# An antibody Fv at the surface of a DUF3037 protein

The target is a DUF3037 domain-containing protein from Actinomycetes, possibly just one domain of it: MAARSAGQAGSAAVNEGTCAERDVFEYALLRVVPRVERGETMNAGVVLYCRARSLVVARTHLDEDRLRALDPHADPVGVRAALHAAERVCDGGDAAGQAAGDAPGSRFRWLVAPRSTVVQPGPVHTGLTCDPEAEAERLLELLVR

The starting binder is an antibody Fv, with heavy and light variable domains: VH: QVQLVQSGGGVVQPGRSLKLSCLASGYNFEFRFYNWVKQRPGRGLEWIGRILPASDYLHYNQDFKDRFTISRDKSKNTLYLQMNSLRPEDTAVYYCARQRYQSLADWGQGTLVTVSS VL: DIQMTQSPSTLSASVGDRVTITCKASENVSYYVSWYQQKPGKAPKLLIYGADDLQTGVPSRFSGSGSGTDFTLTISSLQPDDFATYYCGQFRNRQRTFGQGTKVEVK

Here is the predicted structure of the unmutated complex.
Amino acid sequence: MAARSAGQAGSAAVNEGTCAERDVFEYALLRVVPRVERGETMNAGVVLYCRARSLVVARTHLDEDRLRALDPHADPVGVRAALHAAERVCDGGDAAGQAAGDAPGSRFRWLVAPRSTVVQPGPVHTGLTCDPEAEAERLLELLVR
Amino acid sequence: QVQLVQSGGGVVQPGRSLKLSCLASGYNFEFRFYNWVKQRPGRGLEWIGRILPASDYLHYNQDFKDRFTISRDKSKNTLYLQMNSLRPEDTAVYYCARQRYQSLADWGQGTLVTVSS
Amino acid sequence: DIQMTQSPSTLSASVGDRVTITCKASENVSYYVSWYQQKPGKAPKLLIYGADDLQTGVPSRFSGSGSGTDFTLTISSLQPDDFATYYCGQFRNRQRTFGQGTKVEVK
């Protein structure tokens, strides 16, 4: 709302809203660990929390060729299902409300808590953004793809 | 389960304004995106925009941004679509929908708006 | 804008048929695609989200598949309740777009 420019038609006259207010965000990578005993990981997603916007988002991408290179016996269907489950926790729902609480911050903290499952969070990092969803896509492109 | 109850439609003349309402029952109103979707008679679905009630996180389809405004009243668990300078092509059913899983999981019953002389 | 193109526009089928509807995105949308069913006079109903996840309460004869640009909704054995119009929608970016719809009607 606040970042939207006043212009409407004419491409030359359109003002995109400025990023007048940047918000702190926190993020972690979602990593696939196909064989925990080998300790090898690959990046497969981003979870991002922006408190000012009351927003938690996830974006995932599974590169199946990289997965098979790490573990020829890996189950890409099961891995993708685990990544989708993390996205469901971010997006909320009855199950997420019971397990992680409904507030975005509680869901983020649940997702970034250490686990020994096939999908594990990396360390939490911080930054500034005026567009948390675009930032999650940028981080996905930069760090996961 | 969430229930979305819509109101505010009707027949109006071109150039007039109309404000649609969408009452969301249940809890967790603040932390979910709510979307508005237009469907002209016999046509497909067209996304208008969305709002996250907890904050000013709001997005529009550029085709609607100049005449349509999305808002909410958190104390009433209600979403609004303000439609200005109405045209005959705005004749449609308008839906509100609650987003889950990056998808429109719960839909209101729709509100018919007819713009004609 | 990401365009979603559905095929076919209209499909005639009988109860018991396997029905396949496809949706092609103009650019990579990963698996951020959903499928909706709409009957005359009713609101759309979510069937499939995340390309292949079945929404709660939707019969198991419905399934989704695909990633990237090519997506498919399948009804394994069409039932009388399944004659309706089906839409795909993408949600990769802020701008949500829908396919033009596929009407499944009695042969």

The site spans a strand running through target L55, R59 and T60, a helix carrying H84, E87 and R88, and an acidic stretch from D131 to E141. Loops around D91 and D102 lie alongside.

All the structures and binding effects here come from computation, not from measurement. Numbering is sequential along each chain. Antibody residues are marked heavy or light, and unmarked residues are the target's. We compare each mutant with the parent, meaning the best design up to that point.

## The heavy loops and light CDR-L2

We begin in CDR-H3, with Y to R at heavy position 101 and Q to N at heavy position 102. This mutant is predicted to bind much more weakly. Heavy Y101 lies against target R88 and D91, and its backbone hydrogen-bonds to D91. The arginine instead reaches H84 and forms a salt bridge with E87, while heavy N102, replacing a largely idle glutamine, meets R59 and bonds to E137.

But the pose shifts. Although polar contacts appear elsewhere, heavy Y57 loses its hold on L55 and its bond to E133, and light Y32 stops resting on R59. The new pairings probably fail to repay that aromatic packing, though we cannot blame either mutation alone.

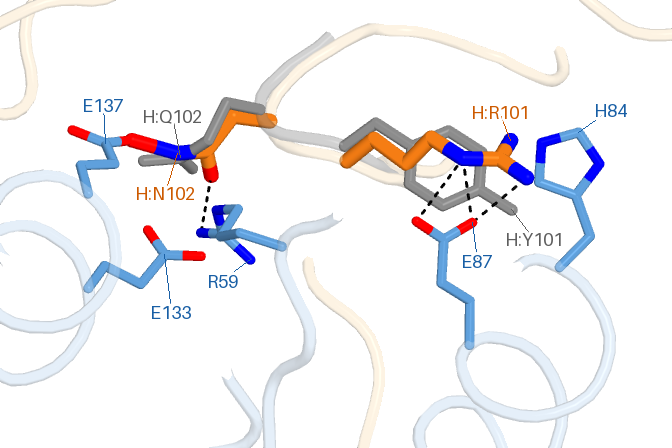
Y to R at heavy 101 and Q to N at heavy 102 near target R59, H84, E87 and E137, with the old binder laid onto the new pose, old side chains gray, new ones orange and target residues blue. Only one of the repeated predictions is pictured each time, with dashes for its possible hydrogen bonds; the text goes by what most predictions agree on, which may be fewer bonds.

Now take D to L at heavy position 56, in CDR-H2, with Y to L at light position 49, in the framework. Predicted affinity is essentially unchanged. The original residues only graze target R53 and R88, respectively, and neither leucine finds a lasting partner. The pose moves and heavy Y101 gains contacts with E87 and R88, to no net benefit. We keep the parent.

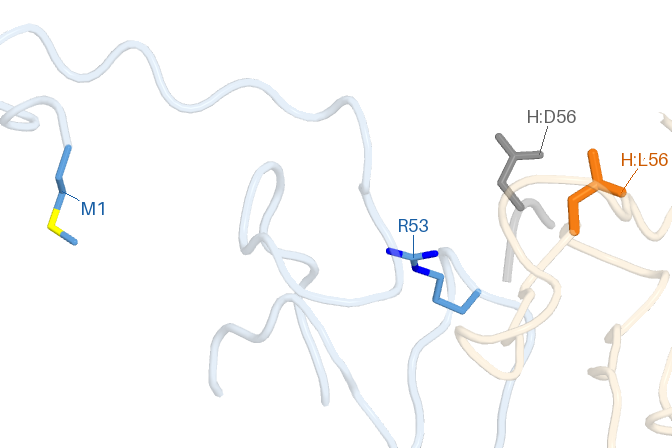
D to L at heavy 56, with target M1 and R53.

The next mutant combines D to Q at light position 53 with R to K at light position 96. It scores above the parent. In CDR-L2, light D53 hydrogen-bonds to target H84, whereas the longer, neutral glutamine lies against that histidine. Light 96, in CDR-L3, makes no stable target contact with either side chain. Elsewhere, heavy R100 gains a salt bridge to D91, and light R94 bonds to the backbone of V14.

Shedding a negative charge near the helix that carries E87 may help, but the two mutations are not tested separately. Both go forward in the new parent.

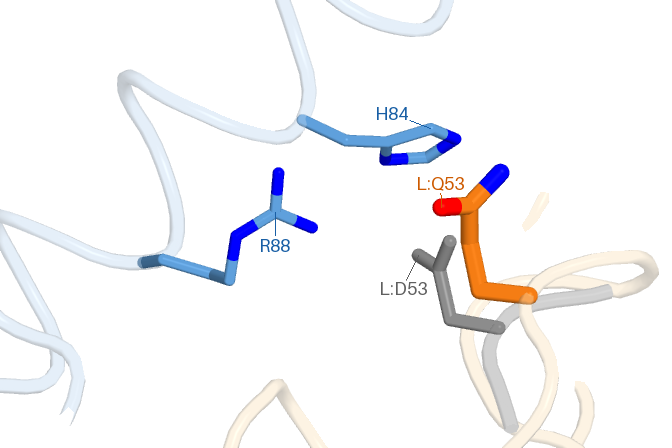
D to Q at light 53, with target H84 and R88.

Next door, D to S at light position 52 is computed to be neutral. Neither side chain engages the target consistently. Heavy N28 loses its packing on D102 and light R94 its bond to V14, apparently at little cost. The aspartate stays.

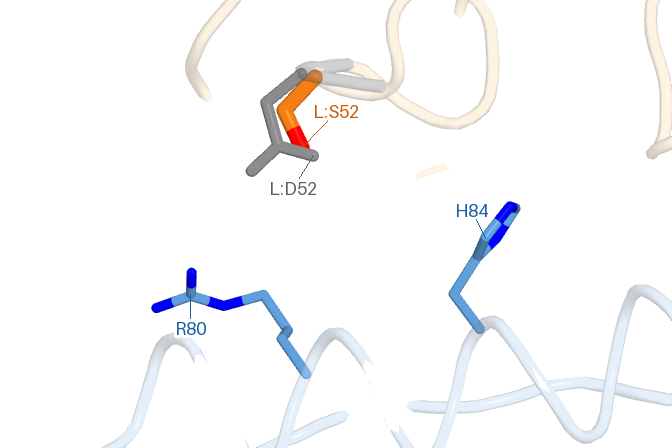
D to S at light 52, with target R80 and H84.

What about D to G at heavy position 56? The mutant scores level with the parent. Glycine gives up a glancing contact with target R53. Farther off, light Y31 gains bonds to T60 and E87, while heavy Y57 loses its bond to E133 and light R94 its bond to V14. With leucine and glycine both tolerated, heavy 56 seems to contribute little through its side chain. The parent stands.

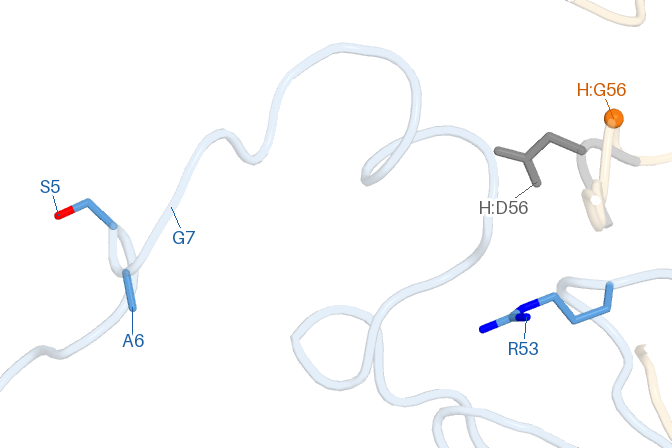
D to G at heavy 56, with target S5, A6, G7 and R53.

With N to D at heavy position 28 and L to F at heavy position 58, predicted affinity again hardly moves. Heavy N28, in CDR-H1, bonds to target D102. The aspartate makes only faint contact, as we might expect between two acids. In CDR-H2, the phenylalanine settles against N15 and E16, where leucine merely brushes G10 and S11. The pose shifts too, so gains and losses may cancel, or both may be small. Neither mutation is kept.

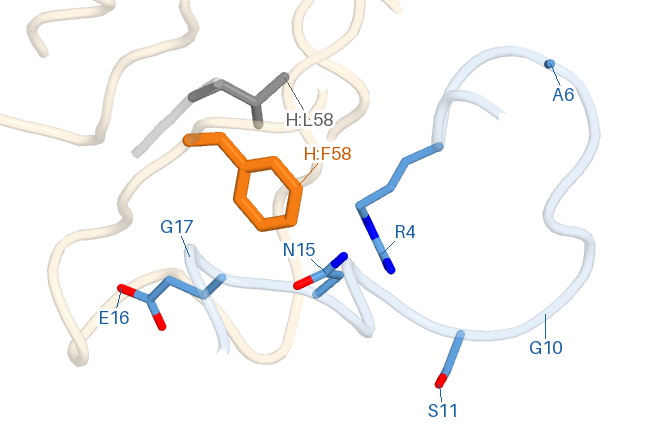
L to F at heavy 58, with target G10, S11, N15 and E16 among the residues drawn.

We then pair L to S at heavy position 52 with D to Y at light position 52. This is computed to be strongly unfavorable, and the antibody has no reliable placement on the target. In the parent, heavy L52 makes a hydrophobic contact with target L55, which a small, polar serine is poorly suited to replace. Light 52 tolerates serine, but a bulky tyrosine could crowd the nearby helix. Either explanation is possible, and the parent remains.

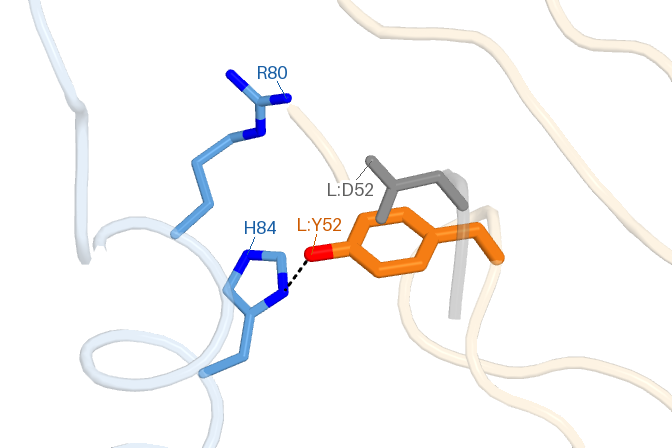
D to Y at light 52, with target R80 and H84.

## Light CDR-L1, between strand and helix

Consider a single mutation, Y to H at light position 31. The mutant is predicted to bind more tightly. Tyrosine only skims target L62 and R80. Histidine nestles against T60 and H84 and hydrogen-bonds to T60 and E87, linking the strand to the helix. Its neighbor, light Y32, also gains packing and a bond to E87, although heavy R100 loses its packing on D91.

Here we can credit the mutation itself. A compact ring that can both donate and accept hydrogen bonds probably fits this polar gap better. The mutant becomes the parent.

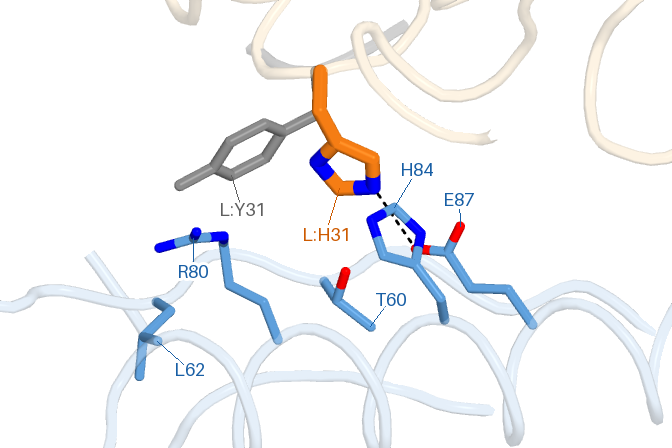
Y to H at light 31, with target T60, L62, R80, H84 and E87.

On either side of that histidine, we try S to L at light position 30 and Y to V at light position 32. The result is far inferior by the score, and no dependable pose emerges. Light S30 has only marginal contact with target T60 and R145. Light Y32, however, rests on R59 and E87 and bonds to both E87 and the T60 backbone. Valine lacks the reach, the ring and the hydroxyl, making it the likelier culprit, although leucine in polar surroundings may also cost something. We discard both.

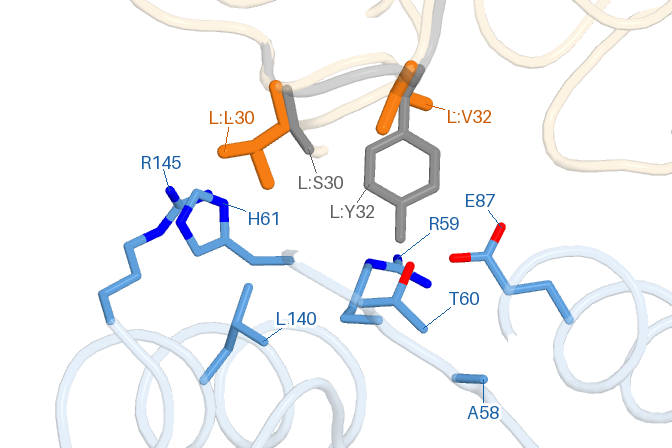
Y to V at light 32 and S to L at light 30, laid onto the earlier design's pose, with target R59, T60, H61, E87 and R145.

## The patches around target L55 and H84

On the heavy chain, we make F to I at position 33 and Y to Q at position 57. Predicted affinity is lower. Heavy F33 sits against target L55, which isoleucine scarcely reaches. Heavy Y57 covers R53, L55, P132 and E133 and bonds to E133, while glutamine engages only R53. A bond from heavy R32 to the G92 backbone also disappears. Both mutations uncover L55, suggesting that this patch benefits from broad aromatic side chains. The parent keeps its rings.

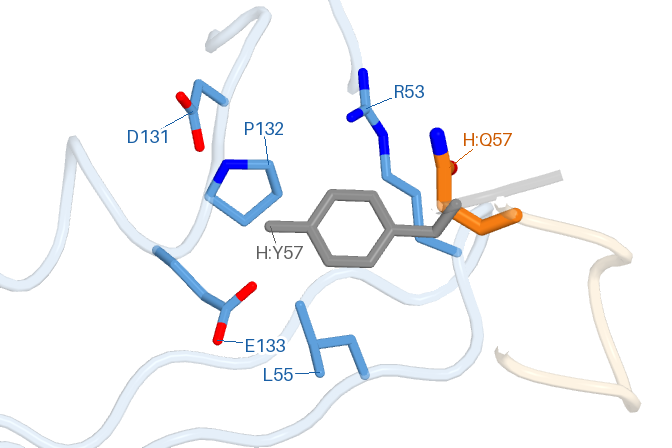
Y to Q at heavy 57, with target R53, L55, D131, P132 and E133.

Back in CDR-L2, Q to R at light position 53 makes no clear difference to the score. Arginine lies against target H84 as glutamine does, but brings a positive charge close to R88. The shared packing may matter more than that repulsion. Glutamine stays.

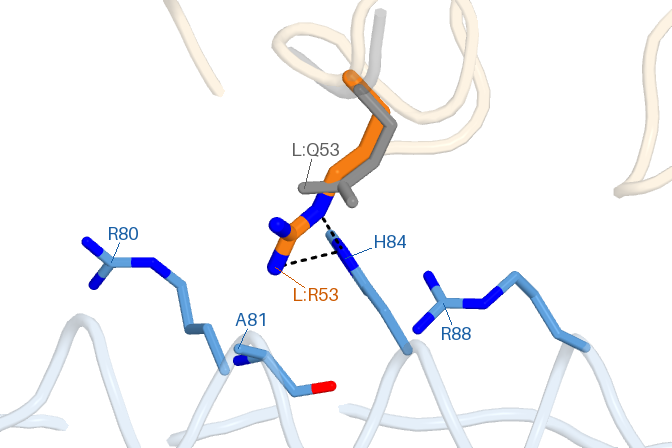
Q to R at light 53, with target R80, A81, H84 and R88.

## The charged edges of the site

Now we combine S to D at light position 30 with N to K at light position 93. This mutant is superior by the score. Where serine has little contact, aspartate hydrogen-bonds to target H61 and forms a salt bridge with R145. In CDR-L3, the lysine largely gives up the asparagine's packing on E137. Elsewhere, heavy R100 pairs with D94 and light Q53 bonds to R88, while heavy F31 loses packing on D102 and light R92 on E137.

An acid facing R145 is the most direct explanation, though its effect is not isolated. Both mutations enter the new parent.

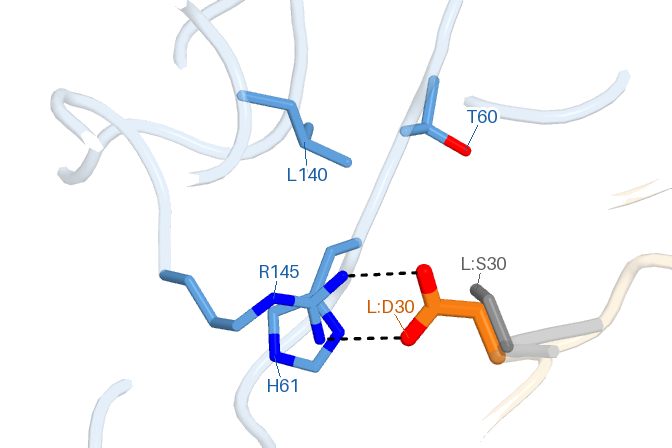
S to D at light 30, with target T60, H61, L140 and R145.

R to Y at heavy position 100, together with G to D at light position 50, scores below the parent. In CDR-H3, heavy R100 lies along target G93 and D94, bonds to the G92 backbone and forms a salt bridge with D94. Tyrosine only brushes this loop. In CDR-L2, the aspartate contacts H84 more fully than glycine does, but puts a negative charge near E87.

Other light-chain links also go: light D30 to H61, light D52 to R80, and light Q53 to R88. Both mutations plausibly worsen the charge match, and neither is carried forward.

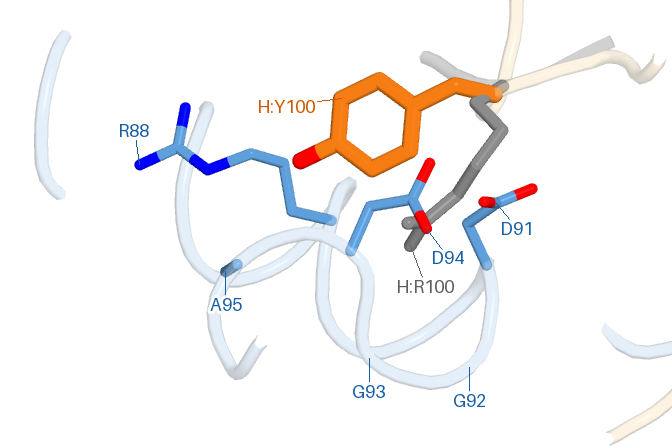
R to Y at heavy 100, with target R88, D91, G92, G93, D94 and A95.

Take R to N at heavy position 32 and R to K at light position 92. The mutant is predicted to bind about as tightly as the parent. In CDR-H1, asparagine keeps the bond to the target D91 backbone but loses the one to G93. In CDR-L3, lysine keeps the salt bridge with E137, drops E141 and remains near the like-charged R145. Heavy R100 also loses packing on D94, and the bonds from light D30 to H61 and light Q53 to R88 vanish. The contacts do not explain why these losses cost so little. We retain the parent.

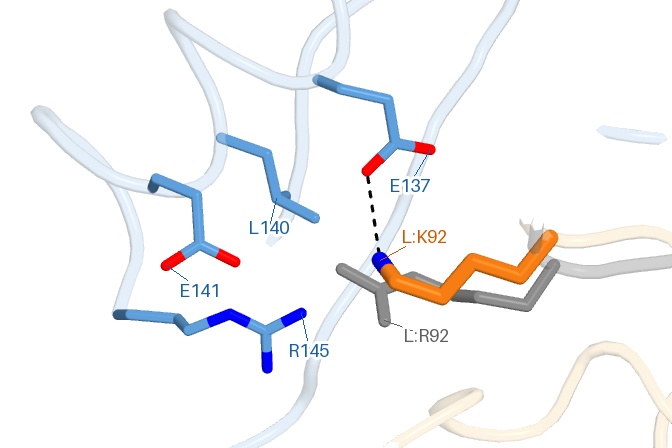
R to K at light 92, with target E137, L140, E141 and R145.

## What this target wants

The best design overall is: VH: QVQLVQSGGGVVQPGRSLKLSCLASGYNFEFRFYNWVKQRPGRGLEWIGRILPASDYLHYNQDFKDRFTISRDKSKNTLYLQMNSLRPEDTAVYYCARQRYQSLADWGQGTLVTVSS VL: DIQMTQSPSTLSASVGDRVTITCKASENVDHYVSWYQQKPGKAPKLLIYGADQLQTGVPSRFSGSGSGTDFTLTISSLQPDDFATYYCGQFRKRQKTFGQGTKVEVK

It scores far above the starting antibody, and its interface is modelled with confidence. All its mutations are in the light chain: S to D at position 30, Y to H at 31, D to Q at 53, N to K at 93 and R to K at 96.

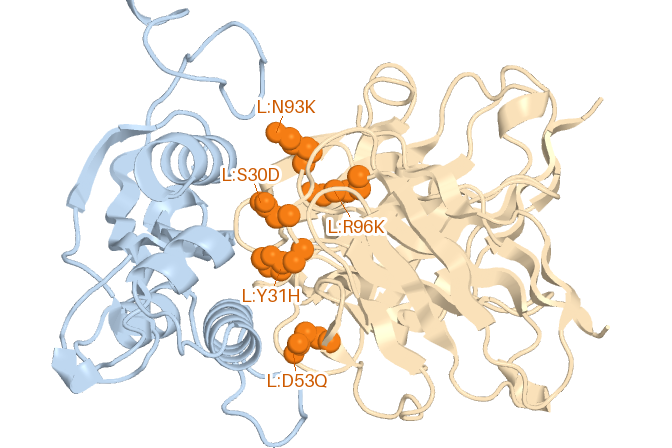
The whole final complex, with the target pale blue, the binder pale orange and side chains that differ from the start as orange spheres.

The predictions favor aromatic and hydrophobic anchors surrounded by matched charges. Heavy F33, L52 and Y57 cover target L55, heavy Y101 lies against R88 and D91, and light Y32 spans R59, T60 and E87. The evidence for these anchors comes from paired mutations. The clearest individual preference is for a compact, polar histidine at light 31, between T60 and E87.

Around them, the predictions favor an acid at light 30 facing R145, arginine at heavy 100 facing D94, and a long polar side chain, glutamine or arginine, at light 53 against H84. Heavy R50, light R94 and a basic residue at light 92 complement the acidic stretch from D131 to E141, while heavy 56 appears permissive.

The changes to avoid, by these predictions, are shrinking the anchors, placing an acid near E87, and trading established aromatic packing for a new salt bridge.